# Substitutions in a minibinder against an HNH endonuclease

The target is an HNH endonuclease: MYKILNAQKTAANRLGVTIKPSRLKNKKLDVFKKGVKVASIGDIRYNDFHIYRKLEREGKVPKGTANERRNLYKLRHNQECRAKGTPGFYACNILW

The starting minibinder: MISFDEFIRRLSKLSGISEEDLKPFRKSLRRFHNKGGTPEQLAIILKYERQGKDPPFPLSNFQ

Structure prediction before any mutation:
Amino acid sequence: MYKILNAQKTAANRLGVTIKPSRLKNKKLDVFKKGVKVASIGDIRYNDFHIYRKLEREGKVPKGTANERRNLYKLRHNQECRAKGTPGFYACNILW
Amino acid sequence: MISFDEFIRRLSKLSGISEEDLKPFRKSLRRFHNKGGTPEQLAIILKYERQGKDPPFPLSNFQ
Repeated sequence: MYKILNAQKTAANRLGVTIKPSRLKNKKLDVFKKGVKVASIGDIRYNDFHIYRKLEREGKVPKGTANERRNLYKLRHNQECRAKGTPGFYACNILW
Repeated sequence: MISFDEFIRRLSKLSGISEEDLKPFRKSLRRFHNKGGTPEQLAIILKYERQGKDPPFPLSNFQ
């Protein structure tokens, strides 16, 4: 089960949505707006910003890795990060 | 070393990301360029990021 951080709950609240661990086996989070699921985000096979921060704290990746990966993610997915209300928008702003 | 404008043109061609879509990242891209990073290196890094894989060289220049 994917562990939701307070920072992710805060980010979701700023976007007007709530988040729960996904019911889909291959996804991290389900996103709800006004009680209706609007997205399932985050492939469990891949890291995200907060996982990289945990790996940094554990000494498993160099300090700064999370920031580098966030920049690369946002550069590659720039259009999705700006497409409000889409699954990519929520992934970009909640997981990265 | 190539100019930053040429860096942007080459990066756009190699990565498939339009120059318009690169605009929000110009500060980070300028830092990478100033540290001696090349558009070819960054295009490779972005290819590995798309695949969810670590690139074959360190990313410390891109912050």

Every structure here is computed, and every binding outcome is inferred from those structures rather than measured.

## E49Y

Does E49Y make the binder–target association less stable? Yes, it is predicted to. Glu49, in the binder's third helix, rests against target Leu72, whereas the tyrosine mutant has no reliably modelled position on the target. The ring may be too bulky here. The starting design remains the incumbent, the best so far and the basis for the next mutant.

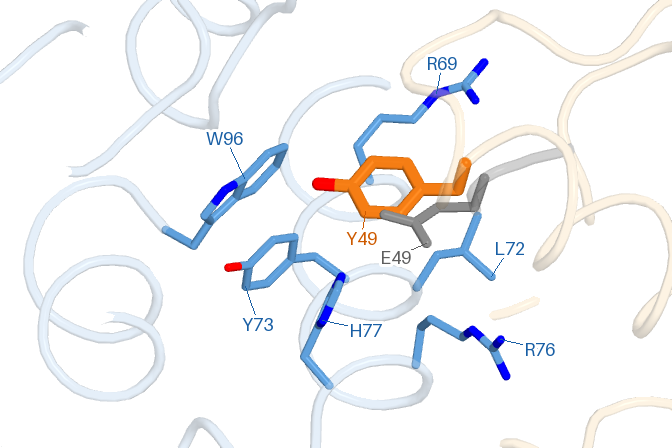
E49Y, with the old side chain gray, the new one orange, and target residues including Arg69, Leu72 and Arg76 blue. The close-ups each come from a single predicted structure, whose polar contacts are dashed; only those that persist from model to model count as bonds in the text.

## L59F

Does the L59F mutant bind less or more avidly than the incumbent? About equally, by prediction. Binder loop residue Leu59 touches target Glu68, Arg69 and Leu72, while phenylalanine keeps only Glu68. A new backbone hydrogen bond from binder Gln63 to target Asn71 may help offset the loss. Leu59 stays.

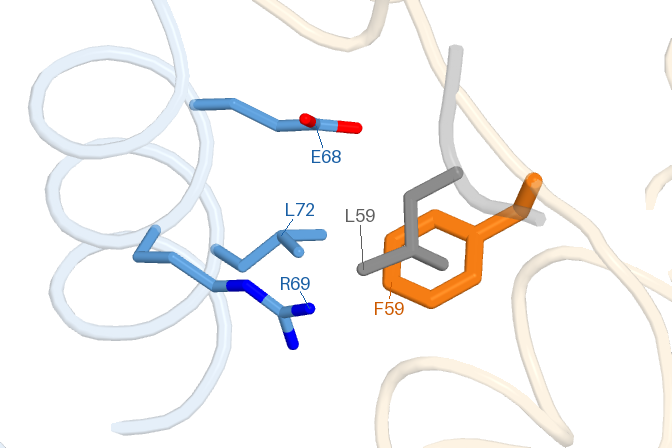
L59F near target Glu68, Arg69 and Leu72, with the old binder laid onto the new pose.

## I17M+F25W

Suppose I17M+F25W is introduced: what happens to binding? It is expected to weaken. The binder's loop residue Ile17 and second-helix Phe25 both lean on target Leu75, with Phe25 also reaching target Lys74 and Asn78. The mutant cannot be placed with confidence, and either substitution could be responsible. Neither is kept.

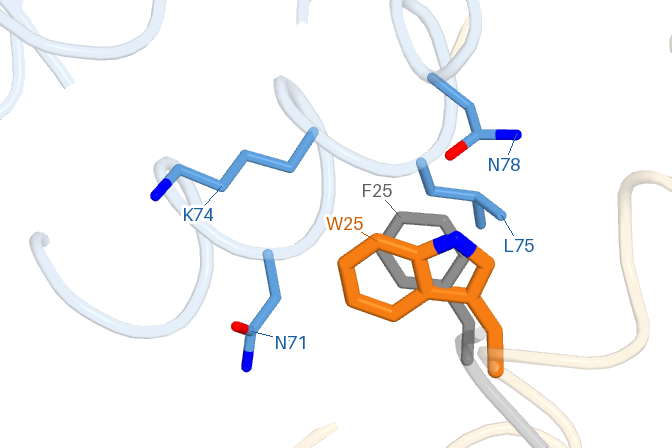
F25W beside target Lys74, Leu75 and Asn78.

## S15Q+D54Y

In your opinion, does S15Q+D54Y push affinity up or down? Down, in the prediction. Ser15, in the binder's first helix, only grazes target Arg76, but binder loop residue Asp54 forms a salt bridge with target Arg69. Tyrosine cannot supply that charge, though the mutant's uncertain placement leaves the cause open. The incumbent stands.

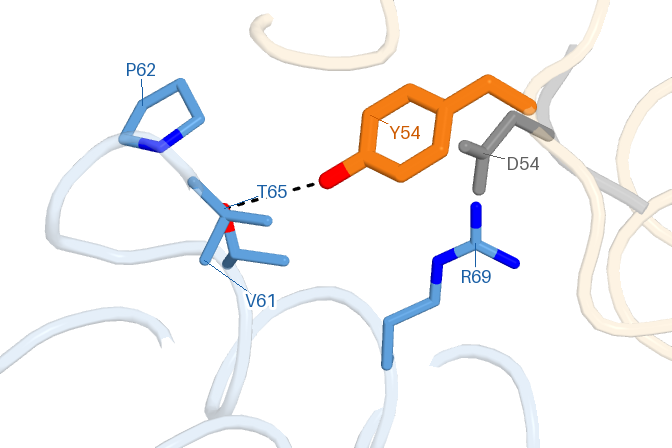
D54Y with target Val61, Pro62, Thr65 and Arg69.

## S28N+I45A

Is it true that S28N+I45A leaves binding unaffected? No, predicted binding rises. Position 28, in the binder's second helix, just brushes target Asn71 before and after. In the third helix, Ala45 keeps isoleucine's contact with target Leu72.

The gains appear elsewhere: binder Asp21, Leu46 and Glu49 now pack against target Asn78, Leu72 and Arg76, respectively. Perhaps the smaller alanine lets its helix settle closer, but neither substitution is tested alone. This mutant becomes the incumbent.

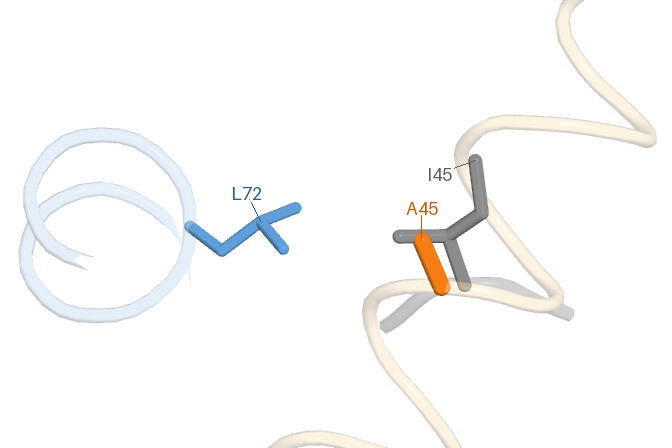
I45A next to target Leu72.

## L46F+L59F

What do you predict for complex formation with L46F+L59F? It is computed to be strongly disfavoured. Leu46, in the binder's third helix, nestles among target Leu72, Leu75 and Arg76, while binder Leu59 meets target Glu68 and Leu72. No dependable arrangement emerges for the mutant. Since L59F was tolerated in the starting design, suspicion falls on the ring at 46. Both leucines stay.

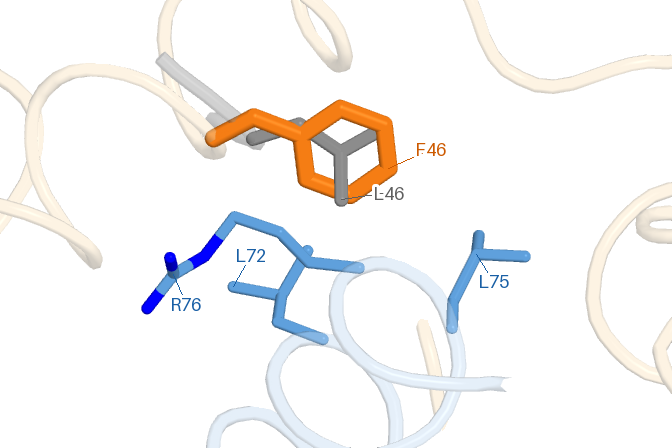
L46F among target Leu72, Leu75 and Arg76.

## L46Y+S60T

Does L46Y+S60T destabilize the association? Yes, the modelled association is far less stable, and the pair is dropped. Binder loop residue Ser60 hardly meets target Glu68, whereas binder Leu46 lies against both target leucines. The mutant's geometry is unresolved, but forcing a large, hydroxyl-tipped ring into that nonpolar patch seems the likelier problem.

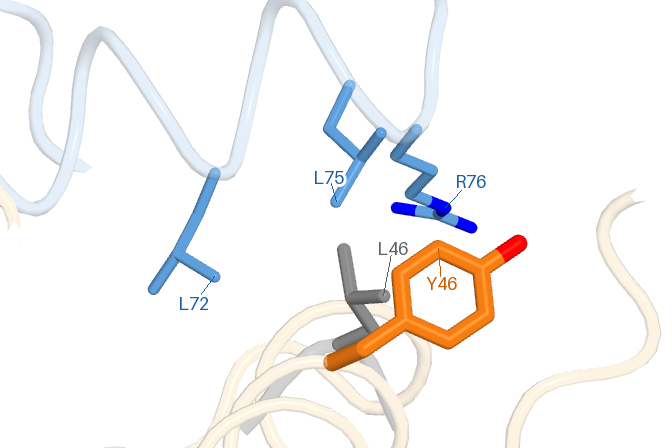
L46Y with target Leu72, Leu75 and Arg76.

## L46R

Can you tell whether L46R binds less or more avidly than the incumbent? Far less avidly, the prediction says, and no convincing complex is found. This time binder position 46 is isolated. Arginine would put a positive charge against target Leu72 and Leu75 and beside target Arg76, itself positive. All three replacements so far suggest a need for a nonpolar side chain of leucine's shape, and Leu46 remains.

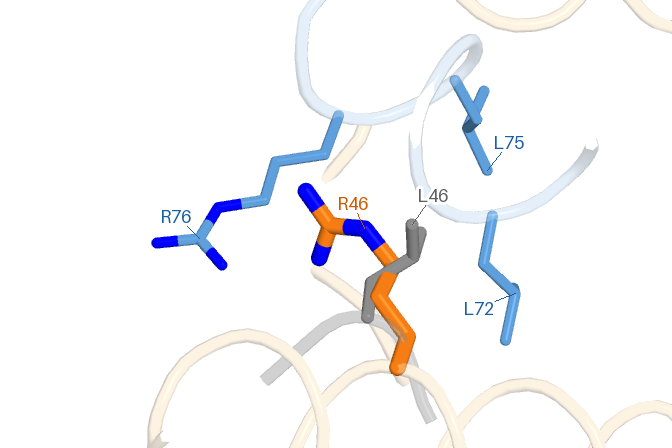
L46R beside target Leu72, Leu75 and Arg76.

## D21R

Suppose the binder carries D21R: how does binding respond? It is predicted to weaken. Asp21, in the binder's second helix, hydrogen-bonds to target Gln79 and forms a salt bridge with target Arg82. Arginine loses both, instead bonding to the backbone of target Arg76 and, through its own backbone, to target Asn78. Even a new salt bridge between binder Glu49 and target Arg76 apparently fails to repay the charge reversal. Asp21 is retained.

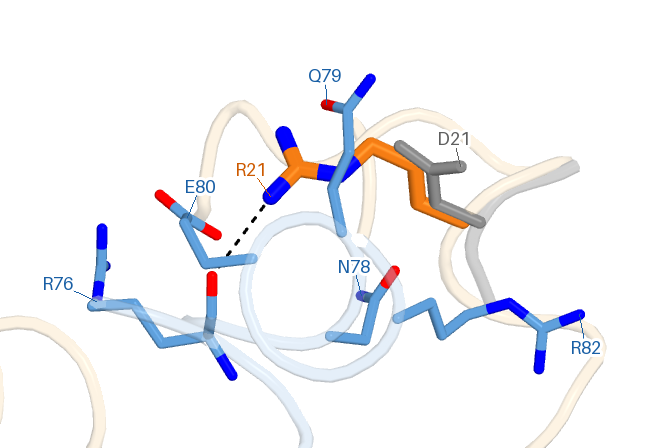
D21R with target Arg76, Asn78, Gln79 and Arg82.

## F62H

Would you say F62H moves affinity up or down? Sharply down, as computed. Phe62, in the binder's terminal loop, lies against target Asn71 and Leu72 and makes a backbone hydrogen bond to the former. The histidine mutant finds no well-defined placement, plausibly because its smaller, more polar ring covers that surface poorly. Phe62 stays.

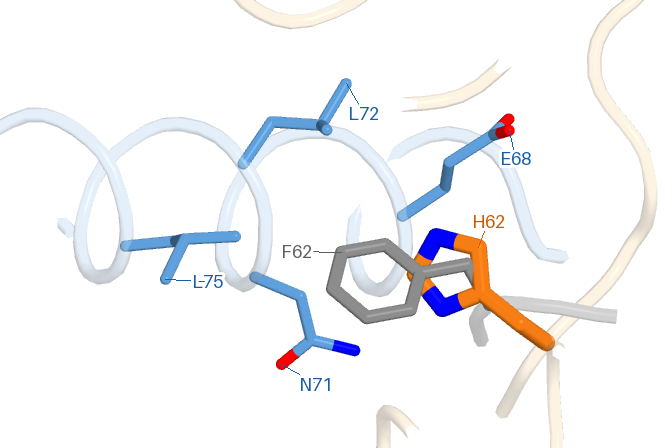
F62H near target Asn71, Leu72 and Leu75.

## L29W+L59Y

Is binding indifferent to L29W+L59Y? No, it is expected to drop steeply. Leu29, in the binder's second helix, skims target Leu75. Binder Leu59 touches target Glu68 and Leu72, with a backbone hydrogen bond to the glutamate. Two larger rings may crowd the interface or the binder's own core, but the modelled complex is too uncertain to say. Neither is carried forward.

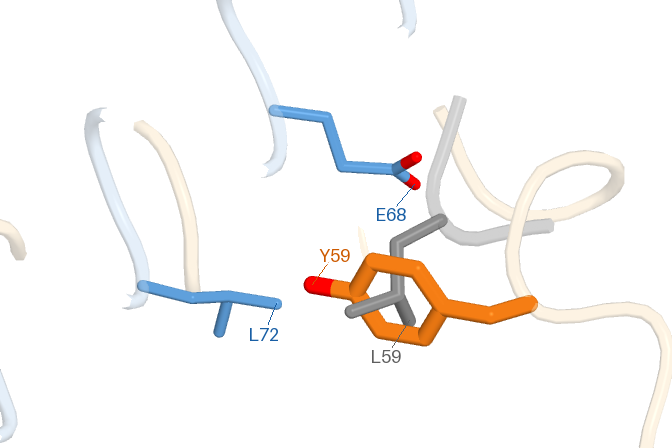
L59Y beside target Glu68 and Leu72.

## F25M+F62N

Can you predict the effect of F25M+F62N on complex formation? It is predicted to be heavily disfavoured, with no trustworthy bound structure. The binder gives up two aromatic rings, one against target Lys74, Leu75 and Asn78, the other against target Asn71 and Leu72. Given F62H, a polar residue at 62 could suffice to explain this, so we learn little about Met25. The incumbent holds.

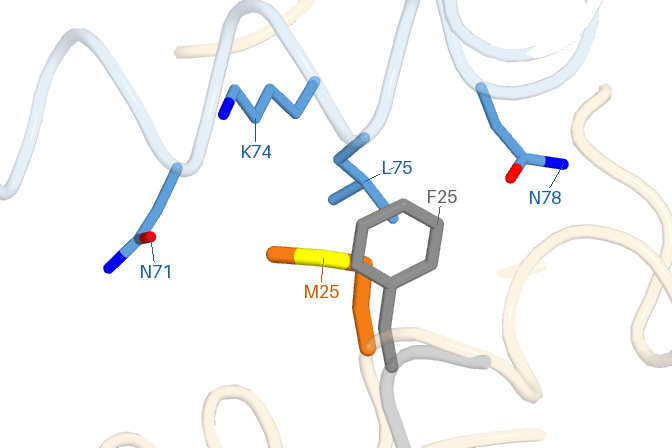
F25M with target Lys74, Leu75 and Asn78.

## F25S

Does F25S make the association less stable? No, the modelled association becomes more stable. Binder Ser25 trades the ring's packing against target Lys74, Leu75 and Asn78 for a hydrogen bond to that asparagine. Binder Pro24 now reaches target Asn78, and binder Leu29 reaches target Leu75, although some packing is lost, including binder Ile17 against target Leu75. A small polar side chain may suit the target's amide while letting neighbours approach. This is the new incumbent.

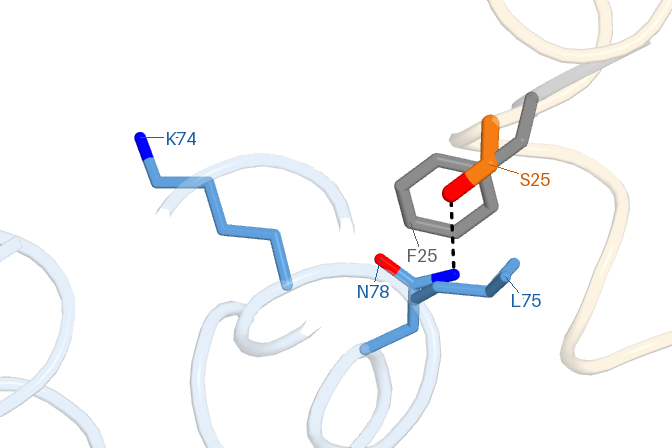
F25S beside target Lys74, Leu75 and Asn78.

## R50K+D54M

Does R50K+D54M bind less or more avidly than that incumbent? More avidly, by prediction. Arg50, in the binder's third helix, holds its positive charge close to target Arg76; lysine keeps the packing without that close approach of like charges. Binder Met54 gives up aspartate's salt bridge to target Arg69 and hydrogen bond to target Tyr52, but lies along target Thr65 and Arg69. Binder Gln63 also gains a hydrogen bond to target Glu68.

Reduced repulsion, new packing or both could account for the gain. Both substitutions join the incumbent.

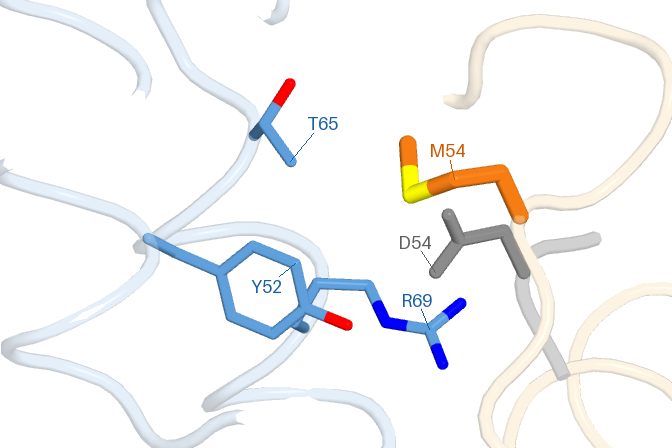
D54M with target Tyr52, Thr65 and Arg69.

## S25I+M54T

If S25I+M54T is introduced, what becomes of binding? It is expected to weaken greatly. Isoleucine cannot make binder Ser25's hydrogen bond to target Asn78, and threonine may be too short to follow binder Met54 along target Thr65 and Arg69. With both changed and no credible placement, we cannot separate these explanations. The pair is set aside.

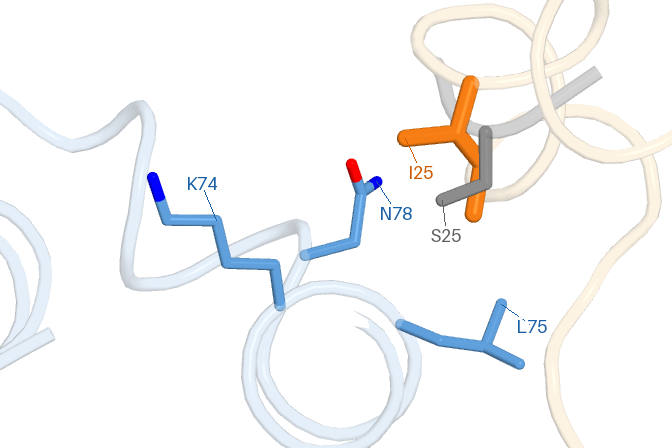
S25I near target Lys74, Leu75 and Asn78.

## I17K+L46A

Which way, in your view, does I17K+L46A push affinity? Far down, according to the prediction. In the current incumbent, Ile17 again touches target Leu75, and binder Leu46 spans target Leu72 and Leu75. The mutant's position is poorly determined, but adding a charge while removing nonpolar bulk probably undermines this patch. The incumbent is unchanged.

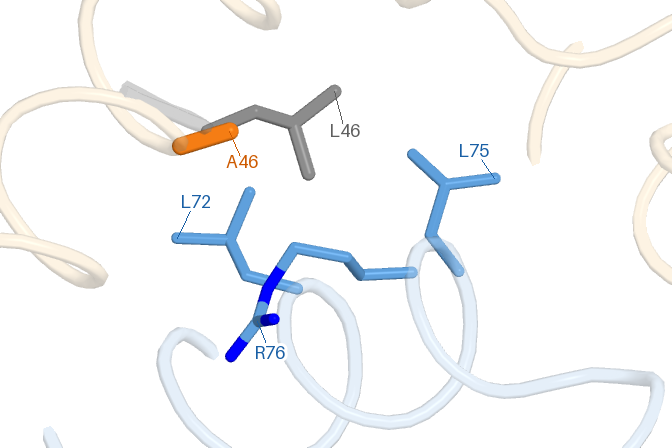
L46A with target Leu72, Leu75 and Arg76, the mutant laid onto the earlier design's pose.

## S28N+I45A+F25S+R50K+D54M

The best design overall carries these five substitutions and is predicted to bind far better than the start: MISFDEFIRRLSKLSGISEEDLKPSRKNLRRFHNKGGTPEQLAIALKYEKQGKMPPFPLSNFQ

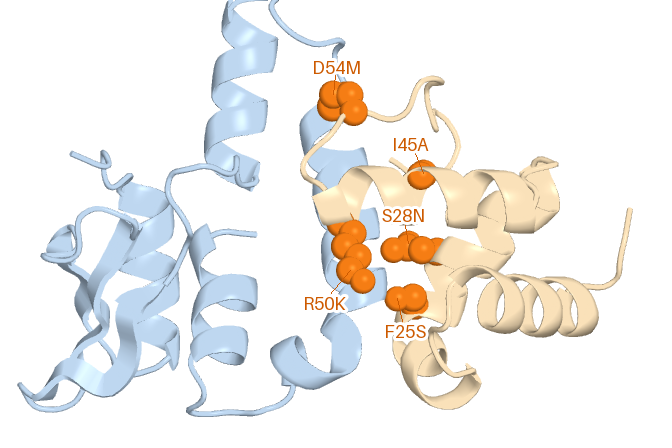
The final complex, with the target pale blue, the binder pale orange, and side chains that differ from the start as orange spheres.

So what does this target want from a binder? The predictions favour nonpolar cover for target Leu72 and Leu75, supplied by binder Ile17, Leu22, Leu29, Ala45, Leu46, Leu59 and Phe62. The clearest cases are leucine at 46 and phenylalanine at 62.

Around that patch, they favour aspartate at binder position 21, facing target Gln79 and Arg82, and a small hydrogen-bonding serine at 25, facing target Asn78. The binder's Ala45 with Asn28, and its Lys50 with Met54, are supported only as pairs.

They disfavour arginine at binder positions 21 and 46 and histidine at 62. Aromatic rings or alanine at 46 also look best avoided, although that evidence comes only from double mutants.